# Nanobody designs against an excisionase family DNA binding protein

Target, an excisionase family DNA binding protein from Streptomycetaceae: MATKEQATNNEFMSPKELAELLGLPLSSVYGFNAEGTAPRRVRLGRHIRYRRADVEAWLDRHVVDGGAK

Starting nanobody, numbered sequentially along the chain: QVQLVESGGGSVQAGGSLRLSCAASGQTSSIVIAGWFRQAPGKEREGVAALPRDGSYTYYADSVKGRFTVSLDNAKNTVYLQMNSLKPEDTALYYCAATDEEDVDIGHPEDYEYWGQGTQVTVSA

Modelled complex:
Amino acid sequence: MATKEQATNNEFMSPKELAELLGLPLSSVYGFNAEGTAPRRVRLGRHIRYRRADVEAWLDRHVVDGGAK
Amino acid sequence: QVQLVESGGGSVQAGGSLRLSCAASGQTSSIVIAGWFRQAPGKEREGVAALPRDGSYTYYADSVKGRFTVSLDNAKNTVYLQMNSLKPEDTALYYCAATDEEDVDIGHPEDYEYWGQGTQVTVSA
Repeated sequence: MATKEQATNNEFMSPKELAELLGLPLSSVYGFNAEGTAPRRVRLGRHIRYRRADVEAWLDRHVVDGGAK
Repeated sequence: QVQLVESGGGSVQAGGSLRLSCAASGQTSSIVIAGWFRQAPGKEREGVAALPRDGSYTYYADSVKGRFTVSLDNAKNTVYLQMNSLKPEDTALYYCAATDEEDVDIGHPEDYEYWGQGTQVTVSA
């Protein structure tokens, strides 16, 4: 049974899935990675993934007065 | 298959400008990101500038921001690098690279599948 059929695995998400979660275009995630403002990444061959826990911790660090960005 | 051919390298004095071109041929419709990387002697290959085909973001290394501009001509399947205010530390072999995968770190060379042969840029003091 192929694990890729569980693309919404709660533990990991792709850059595209992160963009969807945030309601942002994928280009925003490229920017986060390039500027060092992204969640921690796991590199699996030529692909990157984010752990859900790291995304949640990252979101918590970006809470600001009047609105996160 | 995709083939990438760089051109435009050469020698210039510090403060000068060069424009690199990279022509892509073959099955180019699958390419979603292209860009420029460089390697100086004794150093690891590093990202210089890159962008997705739709131009929604432009990546630049901190060391080249404000001096280099990457652009794409989709009709010609050609990516350009305009290099202004060149410094001796910009001396390196410059590579064009491309990938058909969008779930990547756009500035990271290991995420790119297709590579050109490189073109030498030498900046003298």

All structures and outcomes here are computed predictions rather than measurements, and real binding may differ.

## Y59S, D103S and I106K

With Y59S, D103S and I106K in the binder, predicted affinity falls. In the starting design, the first reference, binder Y59 rests on target A34 and I106 on target Y30. Binder D103 lies against target S14 and P15 and hydrogen bonds to the backbones of K16 and I48. The variant has no reliable pose, so its contacts are unknown.

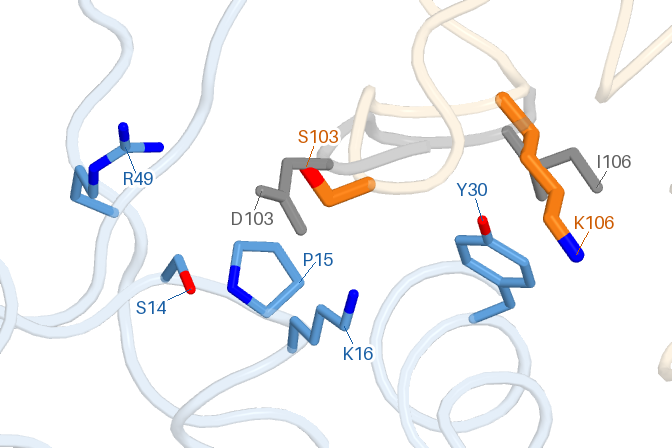
D103S and I106K overlaid on the reference pose near target S14, P15, K16 and Y30, with old side chains gray, new ones orange and target residues blue. Only one of the repeated predictions is pictured each time, with dashes for its possible hydrogen bonds; the discussion ignores those that don't recur across predictions.

## E101R, G107P and D111S

Together, E101R, G107P and D111S leave predicted affinity about the same. Binder 101 loses its hydrogen bond to target H47 and brings a positive charge near target R46, S111 gives up the salt bridge to target R43, and P107 makes no steady contact. Binder D103 trades its bond to target K16 for a hydrogen bond to H47 and a salt bridge with R49, which may offset these costs. The reference is unchanged.

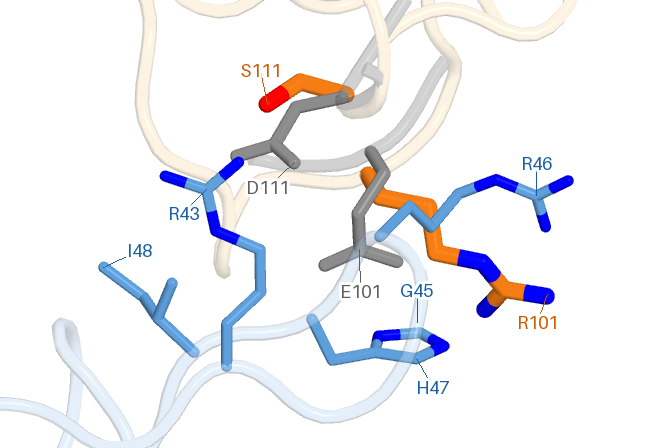
E101R and D111S beside target R43, R46 and H47.

## Y57Q, D103S and I106Y

The combination of Y57Q, D103S and I106Y is predicted to be harmful. Binder Y57, in CDR2, lies across target helix residues S27, Y30 and G31, and glutamine lacks its broad, flat face. D103 and I106 also held contacts, and without a dependable pose the loss cannot be assigned.

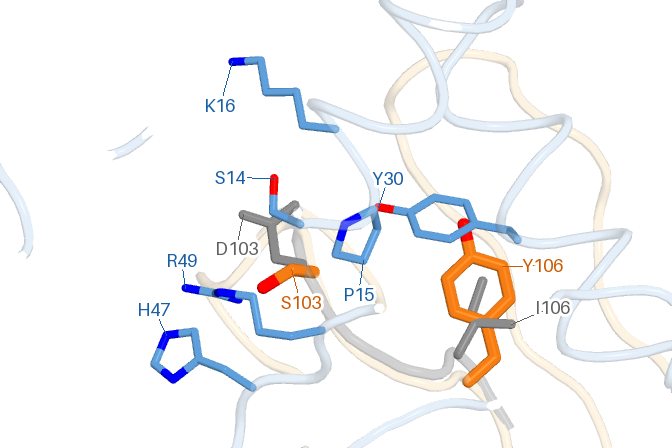
D103S and I106Y overlaid on the reference pose near target P15, K16 and Y30.

## Y57R, Y59F and V104L

A binder carrying Y57R, Y59F and V104L is less likely to bind, by the model, and cannot be placed with confidence. Y59F keeps the ring that met target A34, and V104L enlarges a residue that only grazed the target. Y57R is the sharpest chemical change, putting a flexible cation where a ring covered the target helix.

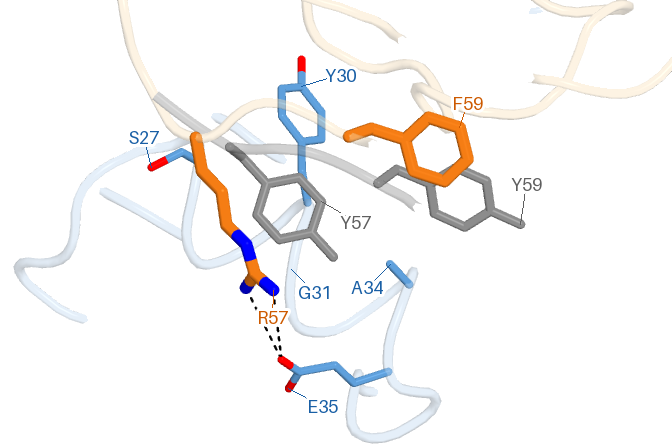
Y57R and Y59F beside target S27, Y30, G31 and A34.

## S56H, Y57L and E113D

For S56H, Y57L and E113D, predicted affinity is lower, with no settled pose. Binder S56 and E113 only brushed target S27 and R46, respectively. Leucine keeps position 57 hydrophobic, but its branched shape may fit the helix less well than a ring.

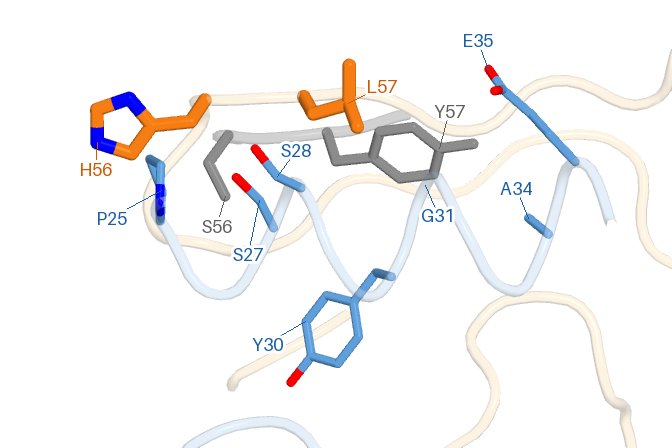
Y57L and S56H beside target S27, Y30 and G31.

## S56F, D103S and I106R

Introducing S56F, D103S and I106R lowers predicted affinity and leaves the pose uncertain. Phenylalanine adds bulk near target S27, and arginine puts a charge where isoleucine met target Y30. Every design with D103S has fared poorly, but each also replaced I106, so the two effects cannot be separated.

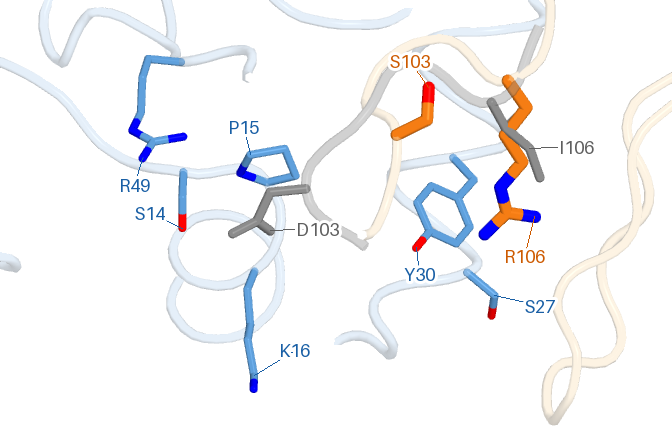
D103S and I106R overlaid on the reference pose near target P15, K16 and Y30.

## S56T, Y57D and V104I

When the binder takes S56T, Y57D and V104I, predicted affinity falls and no trustworthy pose emerges. The replacements at 56 and 104 are conservative. Y57D seems the likelier cause, since a short carboxylate is a poor substitute for a ring against the uncharged target S27, Y30 and G31.

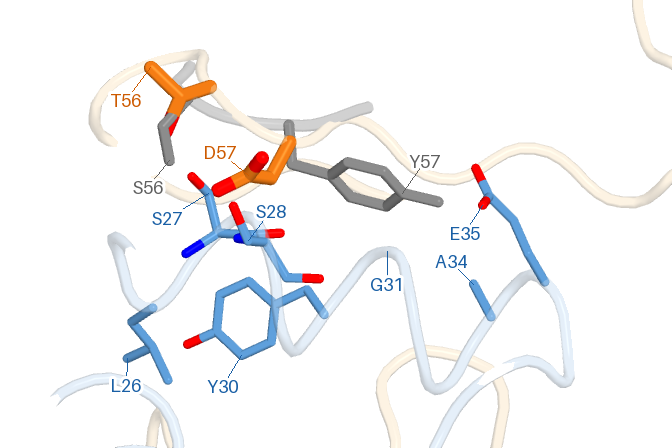
Y57D and S56T overlaid on the reference pose near target S27, Y30 and G31.

## E101R, D111S and E113A

The set E101R, D111S and E113A is predicted to be harmful, and its placement is unresolved. The first two replacements were tolerated alongside G107P, so the difference lies in the missing proline, in E113A, or both. Removing three acids near target R43, R46 and H47 may make the binder a poorer electrostatic match.

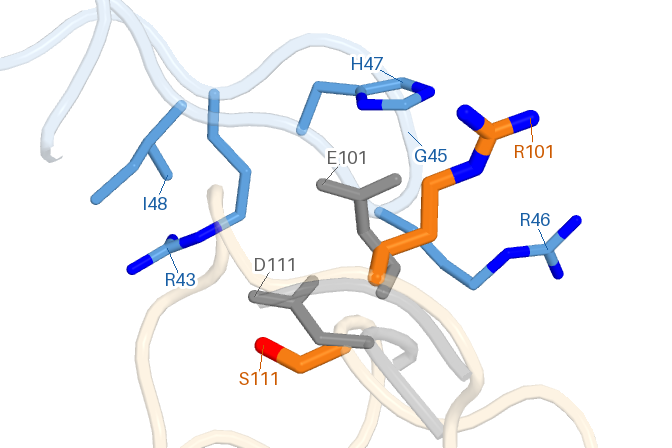
D111S and E101R beside target R43, R46 and H47.

## E101A, H108E and E113N

With E101A, H108E and E113N, predicted affinity rises, and this design becomes the reference. Binder A101 drops the hydrogen bond to target H47, and E108 sits more loosely against target R43 than histidine did, while N113 now lies against target R46. Binder D103 bonds to target H47 and R49 as both it and E102 lose their bonds to target K16. A similar D103 shift appeared earlier without a net gain, so the contacts explain the result only in part.

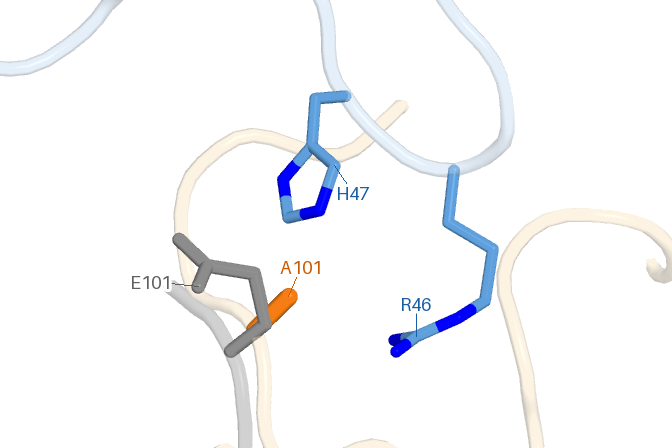
E101A beside target R46 and H47.

## D100N, Y112P and N113Q

After D100N, Y112P and N113Q, predicted affinity is much lower, with no credible pose. In the new reference, binder D100 forms a salt bridge with target R46, which neutral asparagine cannot do. Proline at 112 may also distort CDR3 next to position 113, another contact with that arginine.

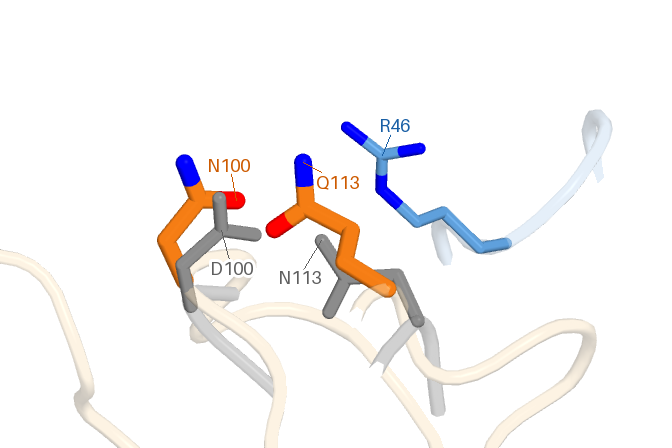
N113Q and D100N beside target R46.

## D100E, D103R and D105S

Combining D100E, D103R and D105S makes predicted affinity fall steeply, and the model cannot place the binder. The three aspartates paired with target R46, R49 and R41, respectively. Glutamate keeps its charge, but serine removes one and arginine reverses another, plausibly turning attraction to R49 into repulsion.

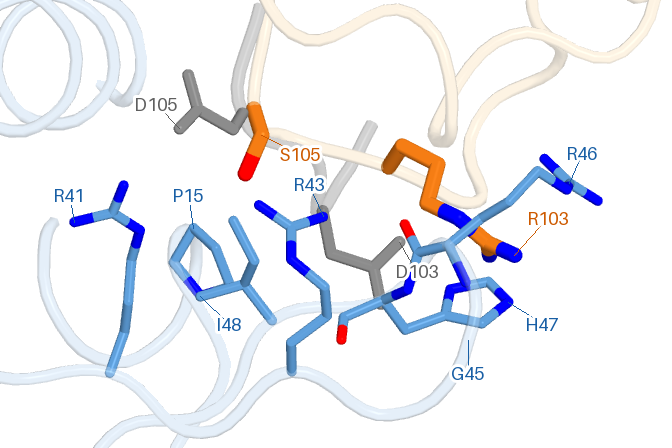
D103R and D105S overlaid on the reference pose near target R41, H47 and I48.

## P52V, G107P and D111S

The replacements P52V, G107P and D111S are predicted to be very helpful, and this design becomes the reference. Binder V52 keeps the contact with target Y30, P107 now meets target A34, and D105 gains contact with target I48, although the salt bridge from 111 to target R43 is lost. Proline may steady CDR3 while adding nonpolar contact. However, G107P and D111S gave no net gain with E101R in the starting design, so P52V or the changed background probably matters.

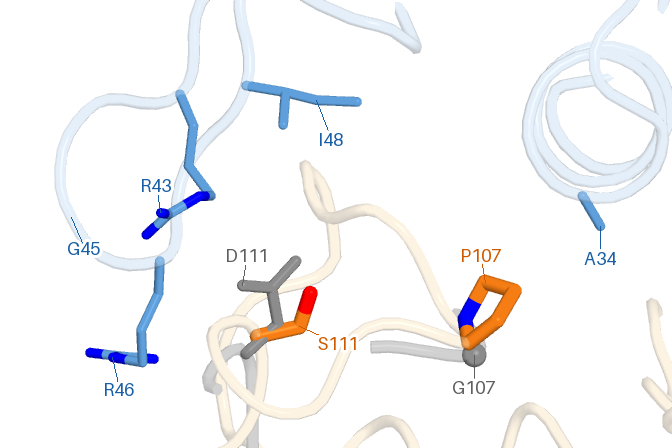
D111S and G107P beside target A34, R43 and R46.

## Y57F, D105W and S111R

With Y57F, D105W and S111R, the design is far less likely to bind, by the model, and has no firm pose. Y57F removes only a hydroxyl. Tryptophan at 105 forfeits the salt bridge to target R41, and arginine at 111 adds positive charge near target R46, so the loss need not come from phenylalanine.

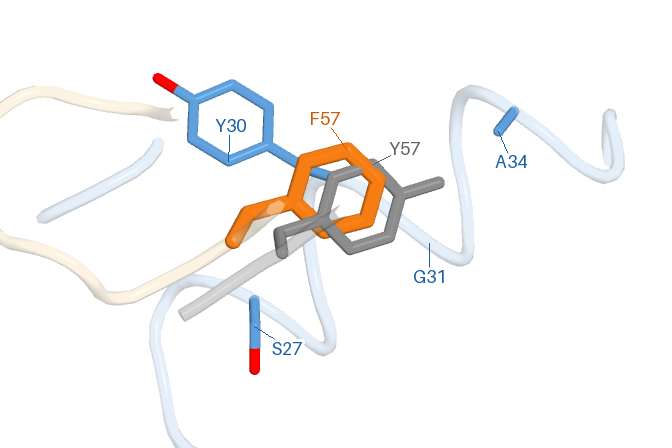
Y57F beside target S27, Y30 and G31.

## A101E, I106V and N113Q

For A101E, I106V and N113Q, predicted affinity is lower. Binder E101 forms a salt bridge with target R46 as binder D100 loses its own, suggesting that the two acids compete. V106 still meets target Y30, Q113 still meets R46, and binder E102 regains target K16 and L26. These contacts do not clearly account for the decline.

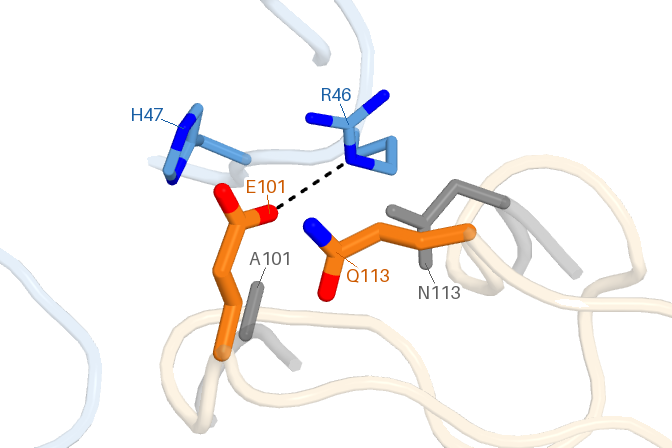
A101E and N113Q beside target R46 and H47.

## D103G, I106M and S111I

Under D103G, I106M and S111I, predicted affinity drops sharply. Binder G103 loses the bonds to target H47, I48 and R49, whereas M106 stays on target Y30 and I111 remains marginal. Binder E102, P107 and Y57 also lose contacts with target Y30, A34 and S27, respectively. A few new contacts form, but the pattern suggests that D103 anchors the loop.

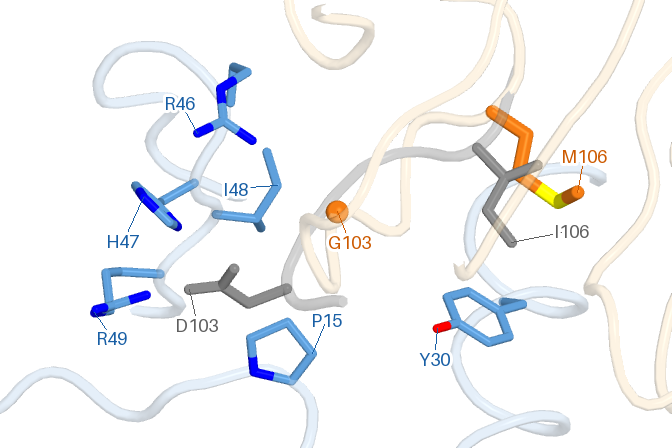
D103G and I106M beside target Y30, H47, I48 and R49.

## Y57E, Y112W and N113T

The design with Y57E, Y112W and N113T has far lower predicted affinity and no convincing pose. Glutamate replaces the ring on the target helix with a charge, while the other two replacements alter the surroundings of target R46. Any of these could contribute.

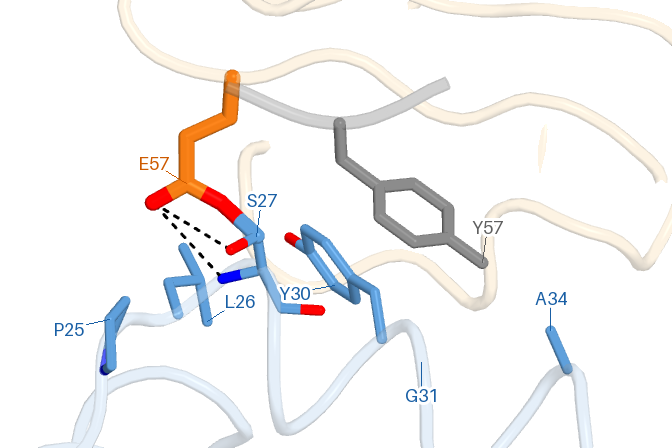
Y57E beside target S27, Y30 and G31.

## I33T, S111N and N113I

Making I33T, S111N and N113I is predicted to be very harmful, again leaving the pose undetermined. Binder I33, in CDR1, and S111 only skimmed target Y30 and R46, respectively. Isoleucine at 113 sets a nonpolar group beside R46, but the old contacts do little to explain so large a loss.

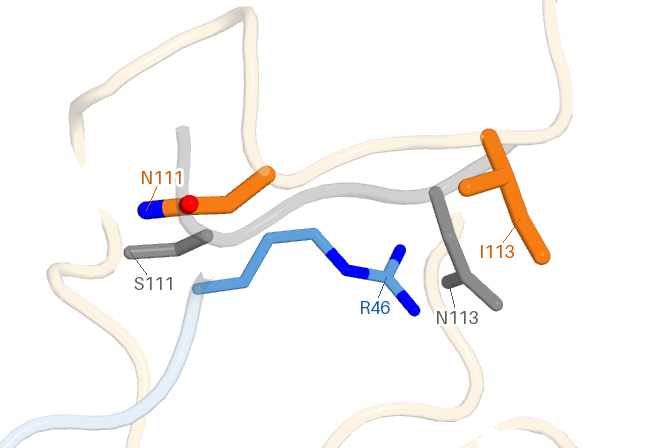
N113I and S111N beside target R46.

## The final design

The best design carries P52V, E101A, G107P, H108E, D111S and E113N. Its predicted affinity is far higher than that of the start, and its interface is modelled with moderate confidence.

Final sequence: QVQLVESGGGSVQAGGSLRLSCAASGQTSSIVIAGWFRQAPGKEREGVAALVRDGSYTYYADSVKGRFTVSLDNAKNTVYLQMNSLKPEDTALYYCAATDAEDVDIPEPESYNYWGQGTQVTVSA

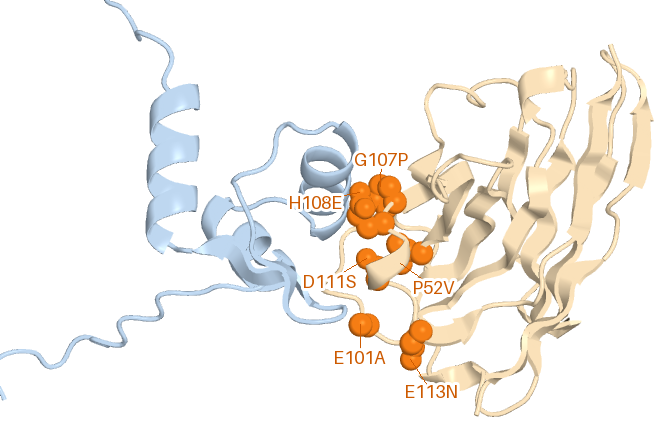
The final complex, with the target pale blue, the binder pale orange and side chains that differ from the start as orange spheres.

## What the predictions favor

On the target helix, the predictions favor aromatic and nonpolar side chains: binder Y57 across S27, Y30 and G31, V52 and I106 on Y30, and Y59 and P107 on A34. The backbone of binder E102 adds a hydrogen bond to Y30.

On the target's basic strands and loops, they favor CDR3 aspartates, with D100 paired to R46, D103 to R49 and D105 to R41. D103 appears central, since it also hydrogen bonds to target H47 and, backbone to backbone, to I48. Neutral polar T99 and N113 attend target R46, and E110 rests on R43. More acid is not always better, as the best design has small, uncharged residues at 101 and 111.

The predictions argue against replacing binder Y57, I106 or the three paired aspartates, and for caution with positive charge near the target's arginines. Every replacement was made alongside others, so these preferences for individual positions remain inferences.